The binder covers a largely hydrophobic patch of helices, together with an adjoining acidic loop and the C-terminal helix, on an antitoxin SocA-like Panacea domain-containing protein from Brachyspira. All structures and outcomes described here are computed rather than measured, with each predicted complex judged at its interface.

Target sequence: MSFYIKLCYEILEIFIIEDKYKNAVHYIIDKCKNPYKLGSIKLNKILLFTDGILLRKTGKTLTEDTYIKRQFGPVPKNILKILNILKNDNAIAIREGEKNNDARLFFSLKEPNISNLSSIEIDALYTFTMHIYNNFKAKEISDISYQFKIWDFLNIGDEVDLYPYFISEEAEITKEDIDWALSV

Starting design: AKKIIKQLKYLLKKIQESPPKKRFIYEIFAKAFIEEGKELIKSGNVSDEEKKILLYLINKLEEEIK

Here is the predicted structure of the unmutated complex.
């Protein structure tokens, strides 16, 4: 493969991935019609769990972003870049909080383009979006994200490797498990 | 095989400990690990003991997810 052909493919892949990430974030915001029920924390958690399940099912995340440990859970490193792209494209509007603890409000201004998202990616996005948006407060879903073992070993600002993040090594196979499994 | 067995047991515990409305995260991941366990059994890269433990945990999880 010539150097120029390889470079062209690498550049195209970067744009394709960023475009999918942007469209996924727009989809999440568009599905969350009440902006007071989303906010930055729940948006980040929807992305975290969506990428986590896609990594397990397909071997790849949707966003291909790096996750960073922050106060309320892992956050995609480039989420602010993606939100700014959407804002500059007039795809969303963002209203900042006026006081400490006010959540950012995200408003969808256009229909999201989901033509470059696979059915498995759309299914994961929809599932986590609707469950987290409808059923959880930001604190509740953050508390769930803390249950994964690797969280305790990281410092604020550390990269979070999603592959081991959703794996726990705490559970031990007991004699009871073995005895039950071997009983015929 | 031990890693998948440990994950299945961990997720079973988390599902059993959680109220039904809060289980969905663990249930979604459990379904993925169940499929990984079934594929491992199908491949034949497990001992007879590991196969029995995997089937036990998969069955328990499928009952809890119902």
């Amino acid at each position: 493969m010539s150097f120029y052909i390889k470079l062209c493919y690498e550049i195209l892949e970067i744009f394709i991935i960023e475009d999918k990430y942007k469209n996924a974030v727009h989809y999440i915001i568009d599905k969350c019609k009440n902006p007071y029920k989303l906010g930055s924390i729940k948006l980040n958690k929807i992305l975290l769990f969506t990428d986590g399940i896609l990594l397990r099912k397909t071997g790849k995340t949707l966003t291909e972003d790096t996750y960073i440990k922050r106060q309320f859970g892992p956050v995609p490193k480039n989420i602010l870049k993606i939100l700014n792209i959407l804002k500059n494209d007039n795809a969303i509007a963002i209203r900042e909080g006026e006081k400490n603890n006010d959540a950012r409000l995200f408003f969808s201004l256009k229909e999201p383009n989901i033509s470059n998202l696979s059915s498995i990616e759309i299914d994961a996005l929809y599932t986590f979006t609707m469950h987290i948006y409808n059923n959880f407060k930001a604190k509740e879903i953050s508390d769930i994200s803390y249950q994964f073992k690797i969280w305790d070993f990281l410092n604020i600002g550390d990269e979070v490797d999603l592959y081991p993040y959703f794996i726990s090594e705490e559970a031990e196979i007991t004699k009871e498990d073995i005895d039950w499994a071997l009983s015929v | 095989a031990k890693k998948i067995i440990k994950q299945l047991k961990y997720l079973l515990k988390k599902i059993q400990e959680s109220p039904p409305k809060k289980r969905f995260i663990y249930e979604i991941f459990a379904k993925a690990f169940i499929e990984e366990g079934k594929e491992l059994i199908k491949s034949g890269n497990v001992s007879d003991e590991e196969k029995k433990i995997l089937l036990y945990l998969i069955n328990k999880l499928e009952e809890e997810i119902k």

The binder has three helices and 66 residues, so higher numbers always denote the target, and lower-numbered target residues are marked as such. Helix 1 follows the loop from I167 to I173, helix 2 lies across the hydrophobic patch around F128, and helix 3 meets W180, A181 and L182. Each trial modifies the current lead, initially the starting design, and is compared with it.

Trial 1 combines Y26F and Y56F, and predicted binding is essentially unchanged. On helix 2, F26 settles against Q147 and F148, which the tyrosine only grazes. On helix 3, F56 keeps W180 but loses A181. Neither hydroxyl appears essential, and neither mutation is kept.

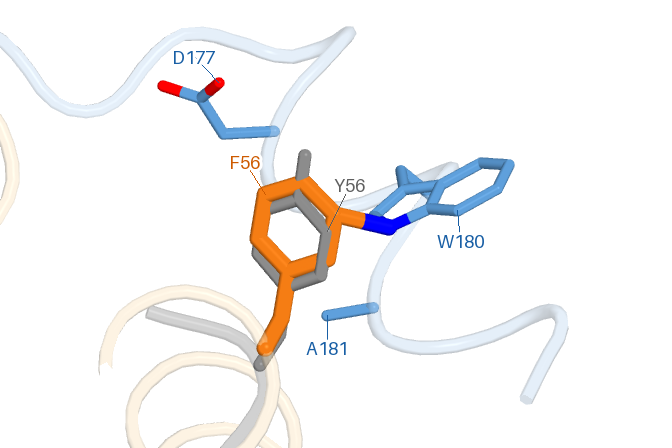
Y56F is shown near target D177, W180 and A181, with the old side chain gray, the new one orange and target residues blue. The close-ups each come from a single predicted structure, whose polar contacts are dashed; the description keeps to bonds found in a majority of the models.

In trial 2, I28N is predicted to bind more weakly. The isoleucine on helix 2 rests against target I53 and F128, whereas the variant cannot be placed reliably. A polar amide is probably a poor partner for these nonpolar side chains.

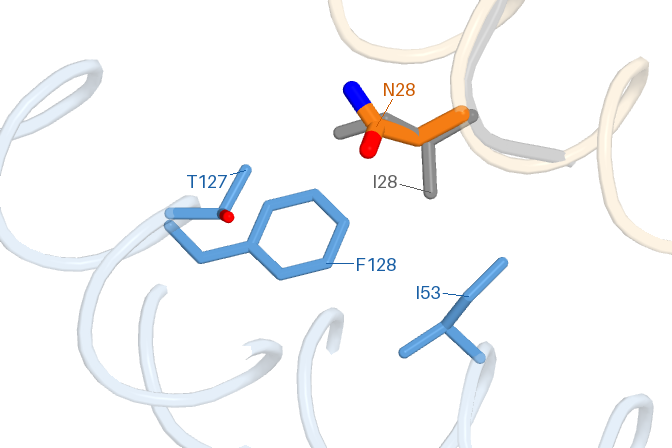
I28N is shown with target I53, T127 and F128.

The pairing of K14N and K22H in trial 3 is disfavored by the calculation. K14 on helix 1 hydrogen-bonds to Q147, while K22, in the following loop, only brushes F136 and I144. The shorter asparagine may fail to reach Q147, but the variant has no dependable binding geometry and the two effects cannot be separated.

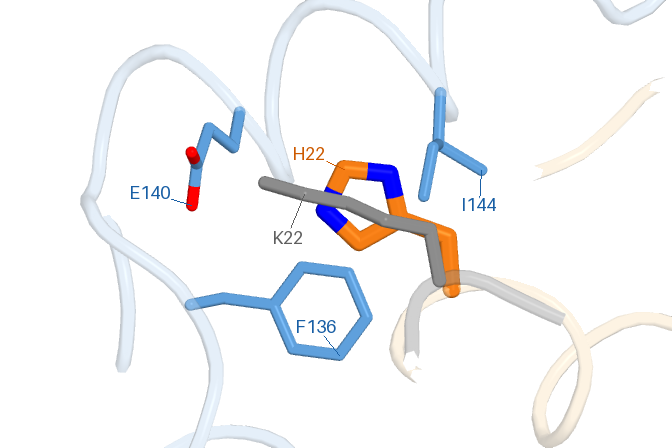
K22H is shown with target F136, E140 and I144.

Trial 4 introduces I53L on binder helix 3 and comes out level by the score. Leucine keeps the contact with A181 and adds I173, D177 and I178, while binder E49 loses L182. The broader contact brings no evident advantage, so isoleucine stays.

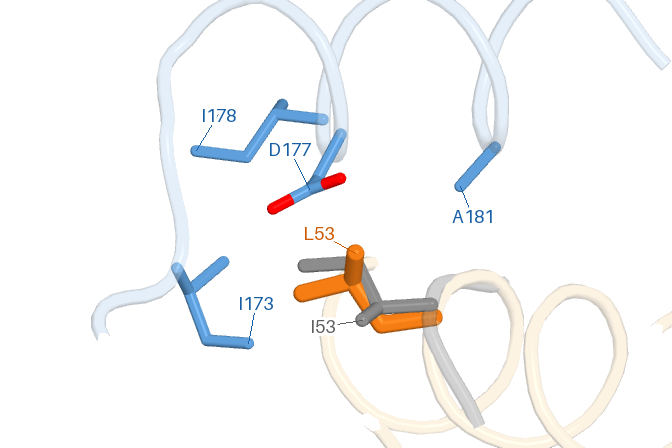
Binder I53L is shown among target I173, D177, I178 and A181.

Y10H with F29R, in trial 5, is expected to hurt severely. Y10 on helix 1 hydrogen-bonds to the Q147 backbone, and F29 on helix 2 nestles against target G52, I53, R56 and F166. No reliable placement emerges for the variant. A positive charge in a hydrophobic site beside target R56 is a plausible cause, although Y10H may contribute.

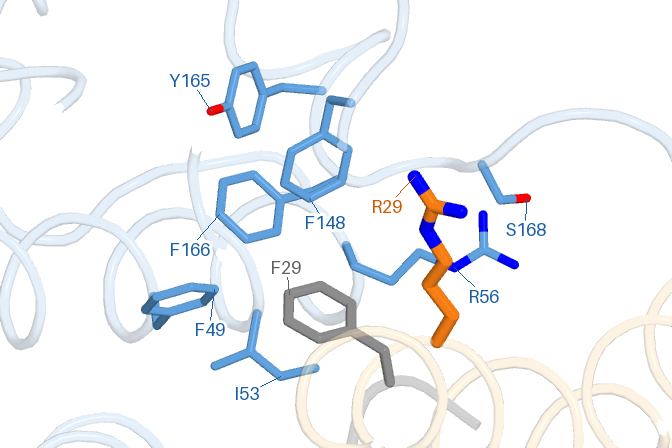
F29R is shown with target F49, I53, R56 and F166 among its neighbors.

Trial 6 brings Q7T and L57F, and the design is predicted to bind much more tightly. On helix 1, threonine gives up glutamine's packing against I167 and S168, but retains a hydrogen bond to the S168 backbone and adds one between the two main chains. On helix 3, F57 reaches I173 and D177, where leucine has no consistent contact. Binder K6 also gains E169 and I173. Either mutation could secure this stretch of the target, and both pass into the current lead.

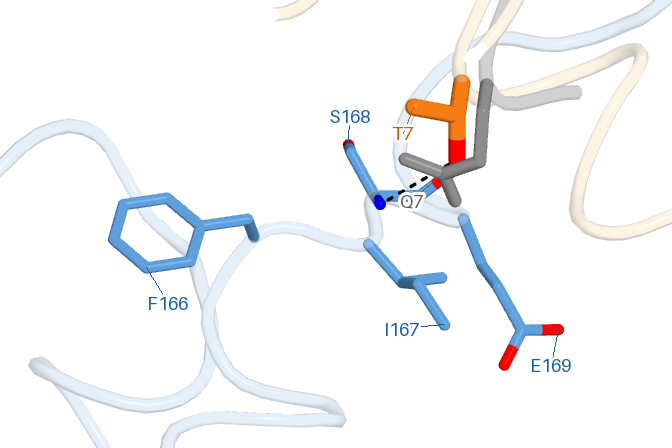
Q7T is shown beside the target loop from F166 to E169.

Y10M, in trial 7, makes no appreciable difference to the calculation. Methionine lies against F148 and S168 without tyrosine's hydrogen bond to Q147. Elsewhere, binder K3 gains a salt bridge to E169 and T7 loses its main-chain pairing with S168. These changes may offset one another, and Y10 is retained.

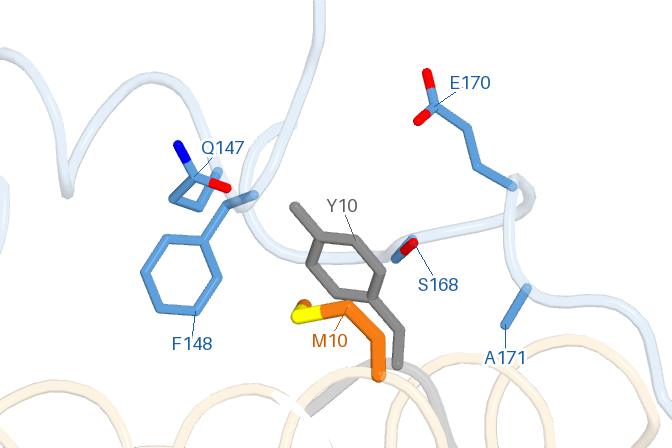
Y10M is shown with target Q147, F148, S168 and E170.

Trial 8, with I28Y and F33S on helix 2, is far inferior by the score. Y28 keeps target I53 and F128, adds T127 and hydrogen-bonds to D123. S33 hydrogen-bonds to target R56, but abandons the ring's packing against that residue, F166 and I167. The new polar bonds probably cannot repay the lost hydrophobic burial, though tyrosine's bulk may also be costly.

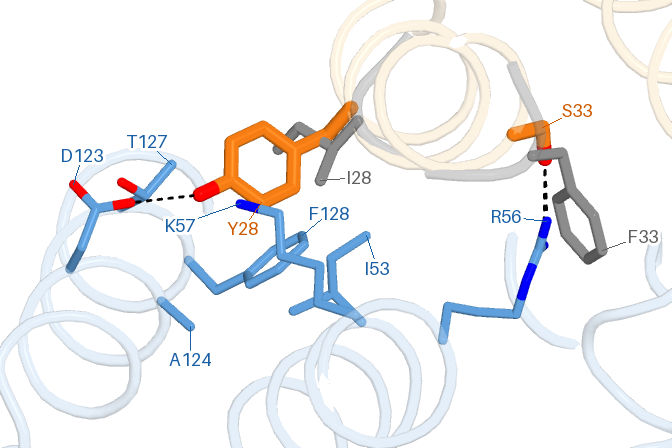
I28Y and F33S are shown with target I53, R56, D123, T127 and F128.

In trial 9, the calculation favors L11Y with K21D. L11 on helix 1 has no persistent partner, whereas tyrosine lies against F148 and hydrogen-bonds to the F166 backbone. Loop position 21 stays at the fringe near F136. The contacts point to tyrosine, which offers both a ring and a hydroxyl, but its effect is not isolated. Both mutations are carried forward.

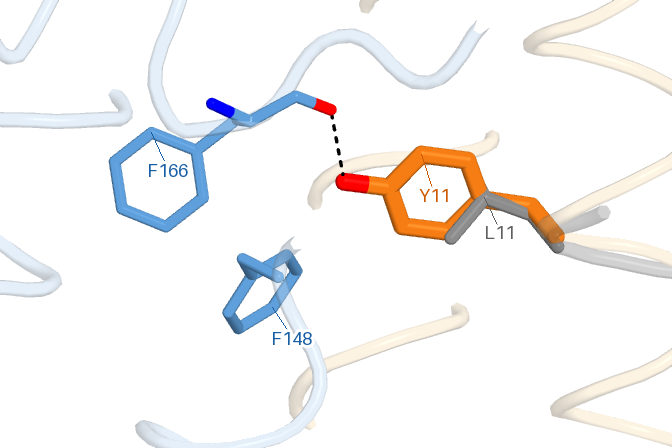
L11Y is shown with target F148 and F166.

Trial 10 pairs I25M with binder I53F, and weaker binding is predicted. On helix 2, methionine preserves isoleucine's contacts with target F49, F128, I132 and I141, but loses I144. F53 spreads from A181 onto I173, D177 and I178, while binder I5, K6 and K9 all lose I173. The ring may displace helix 1 there, or the flexible methionine may fit less well.

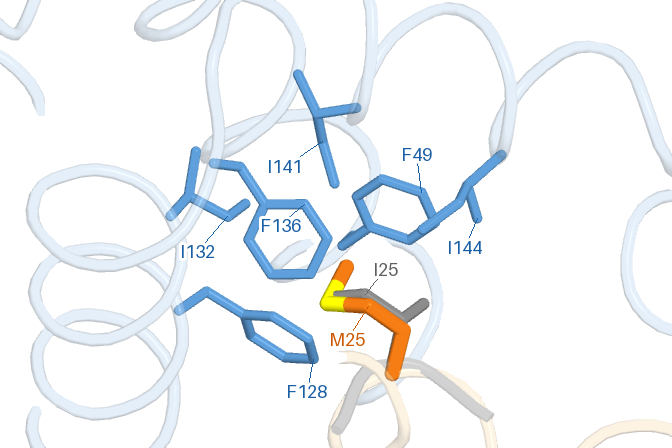
I25M is shown among target F49, F128, I132, I141 and I144.

F24V, in trial 11, is expected to help. Near the start of helix 2, phenylalanine contacts T127, F128 and H131, while valine sits against H131 and F136. The smaller side chain may fit this edge of the patch more comfortably, although the contacts alone do not explain the gain. F24V joins the current lead.

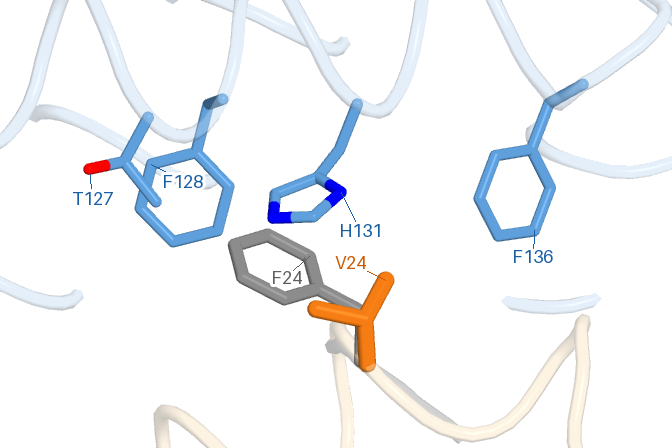
F24V is shown with target T127, F128, H131 and F136.

Trial 12 combines F29Y and K52L and is strongly disfavored by the calculation. F29 in the current lead is surrounded by target F49, G52, I53, R56, F128 and F166. The variant docks differently, with Y29 against I150, L154, V160, D161 and P164 and hydrogen-bonded to the E159 and D161 backbones. On helix 3, L52 only skims L182, against which the lysine rests.

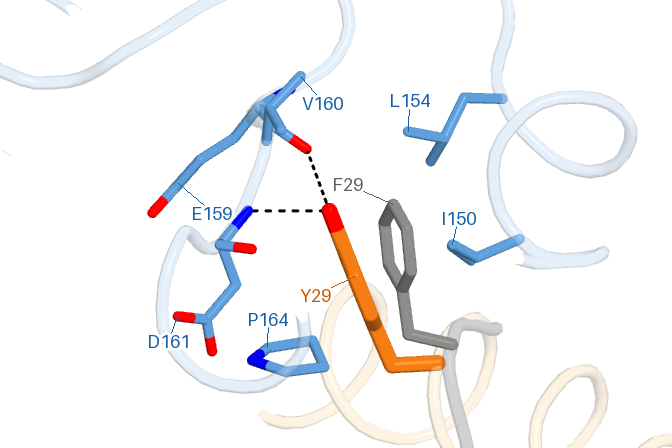
F29Y is shown near target I150, L154, E159 and D161, with the old binder laid onto the new pose.

With K6R and F29Y, trial 13 is predicted to bind much more weakly. R6 trades lysine's contacts with E169 and I173 for I167, A171 and a hydrogen bond to the S168 backbone. The binder again shifts, taking Y29 to the same alternative site. Because both variants share F29Y, the likeliest explanation is that the original pocket cannot accommodate the added hydroxyl.

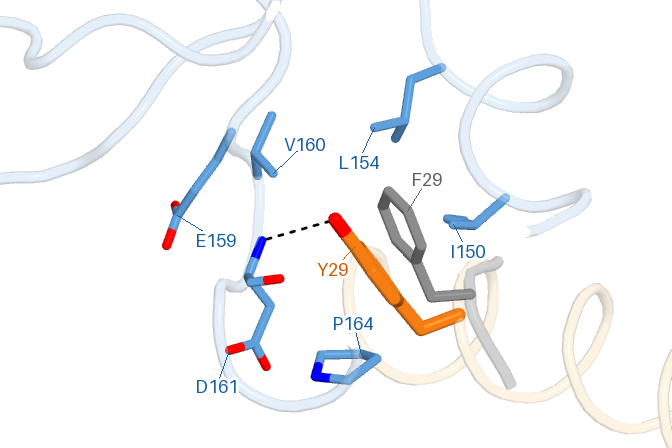
F29Y is shown near target L154, V160, D161 and P164, with the old binder superimposed on the new pose.

Trial 14, with K6S and I28M, roughly ties the current lead by the score. Serine replaces lysine's packing with hydrogen bonds to the S168 and A171 backbones. Methionine maintains target I53 and F128 and adds T127, suggesting that another nonpolar chain can serve here. Neither mutation is adopted.

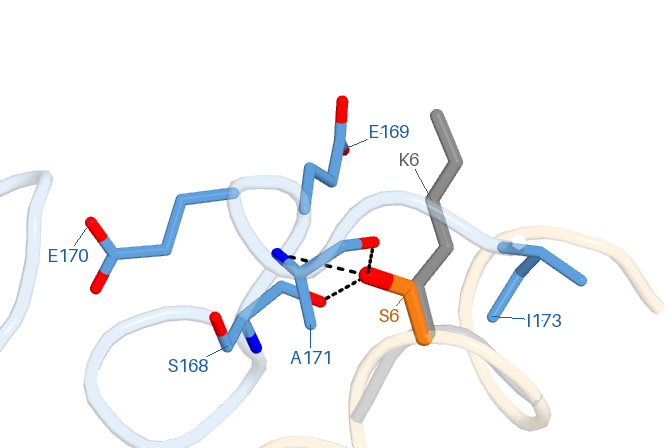
K6S is shown with target S168, E169, A171 and I173.

In trial 15, E36F is expected to hurt greatly. The glutamate on helix 2 forms a salt bridge with target R56, and without it the binder cannot be positioned with confidence. Charge pairing appears to matter here in a way that an aromatic ring cannot replace.

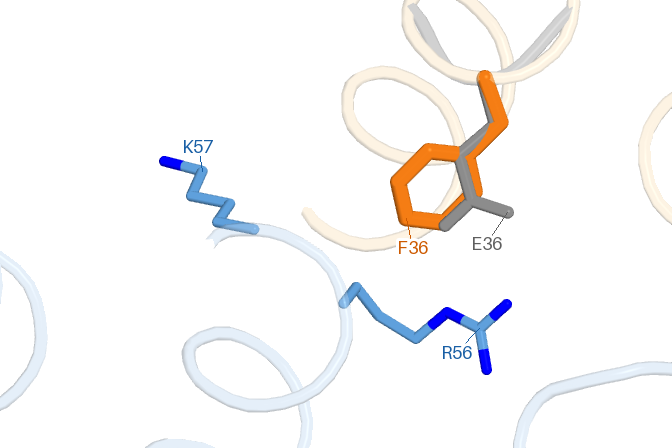
E36F is shown near target R56 and K57, with the variant laid onto the earlier design's pose.

K3R and I28V, in trial 16, leave predicted binding about the same. Arginine on helix 1 keeps lysine's contact with E169 and adds I167. Valine still reaches target I53 and F128, so a slightly shorter hydrophobic chain seems sufficient. The current lead is unchanged.

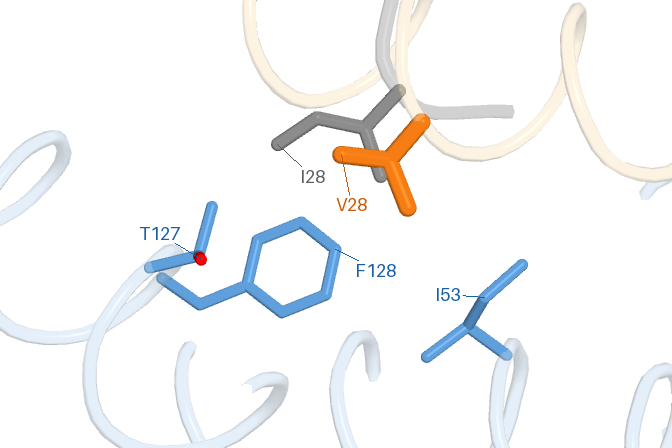
I28V is shown with target I53, T127 and F128.

The best design overall is that of trial 11, carrying Q7T, L11Y, K21D, F24V and L57F. It is predicted to bind much more tightly than the starting design, and its interface is modelled with confidence.

Final design: AKKIIKTLKYYLKKIQESPPDKRVIYEIFAKAFIEEGKELIKSGNVSDEEKKILLYFINKLEEEIK

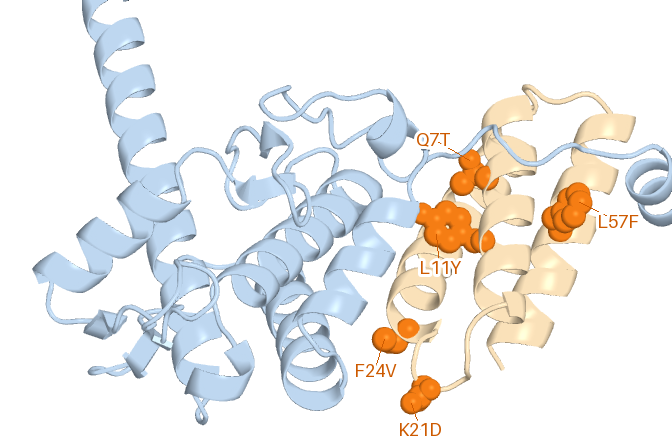
The final complex is shown with the target pale blue, the binder pale orange and the side chains that differ from the start as orange spheres.

Against this target, the predictions favor a hydrophobic face on binder helix 2, with phenylalanine at 29, a nonpolar aliphatic chain at 28 and valine rather than phenylalanine at 24, flanked by E36 to pair with target R56. Evidence from paired mutations also supports keeping I25 and F33 on that face and K14 beside Q147. With the same caveat, the calculation favors T7 and Y11 bonding to the backbone of the target loop, and F57 against I173 and D177. It argues against asparagine at 28 and phenylalanine at 36, and probably against serine at 33 or an added charge or hydroxyl at 29.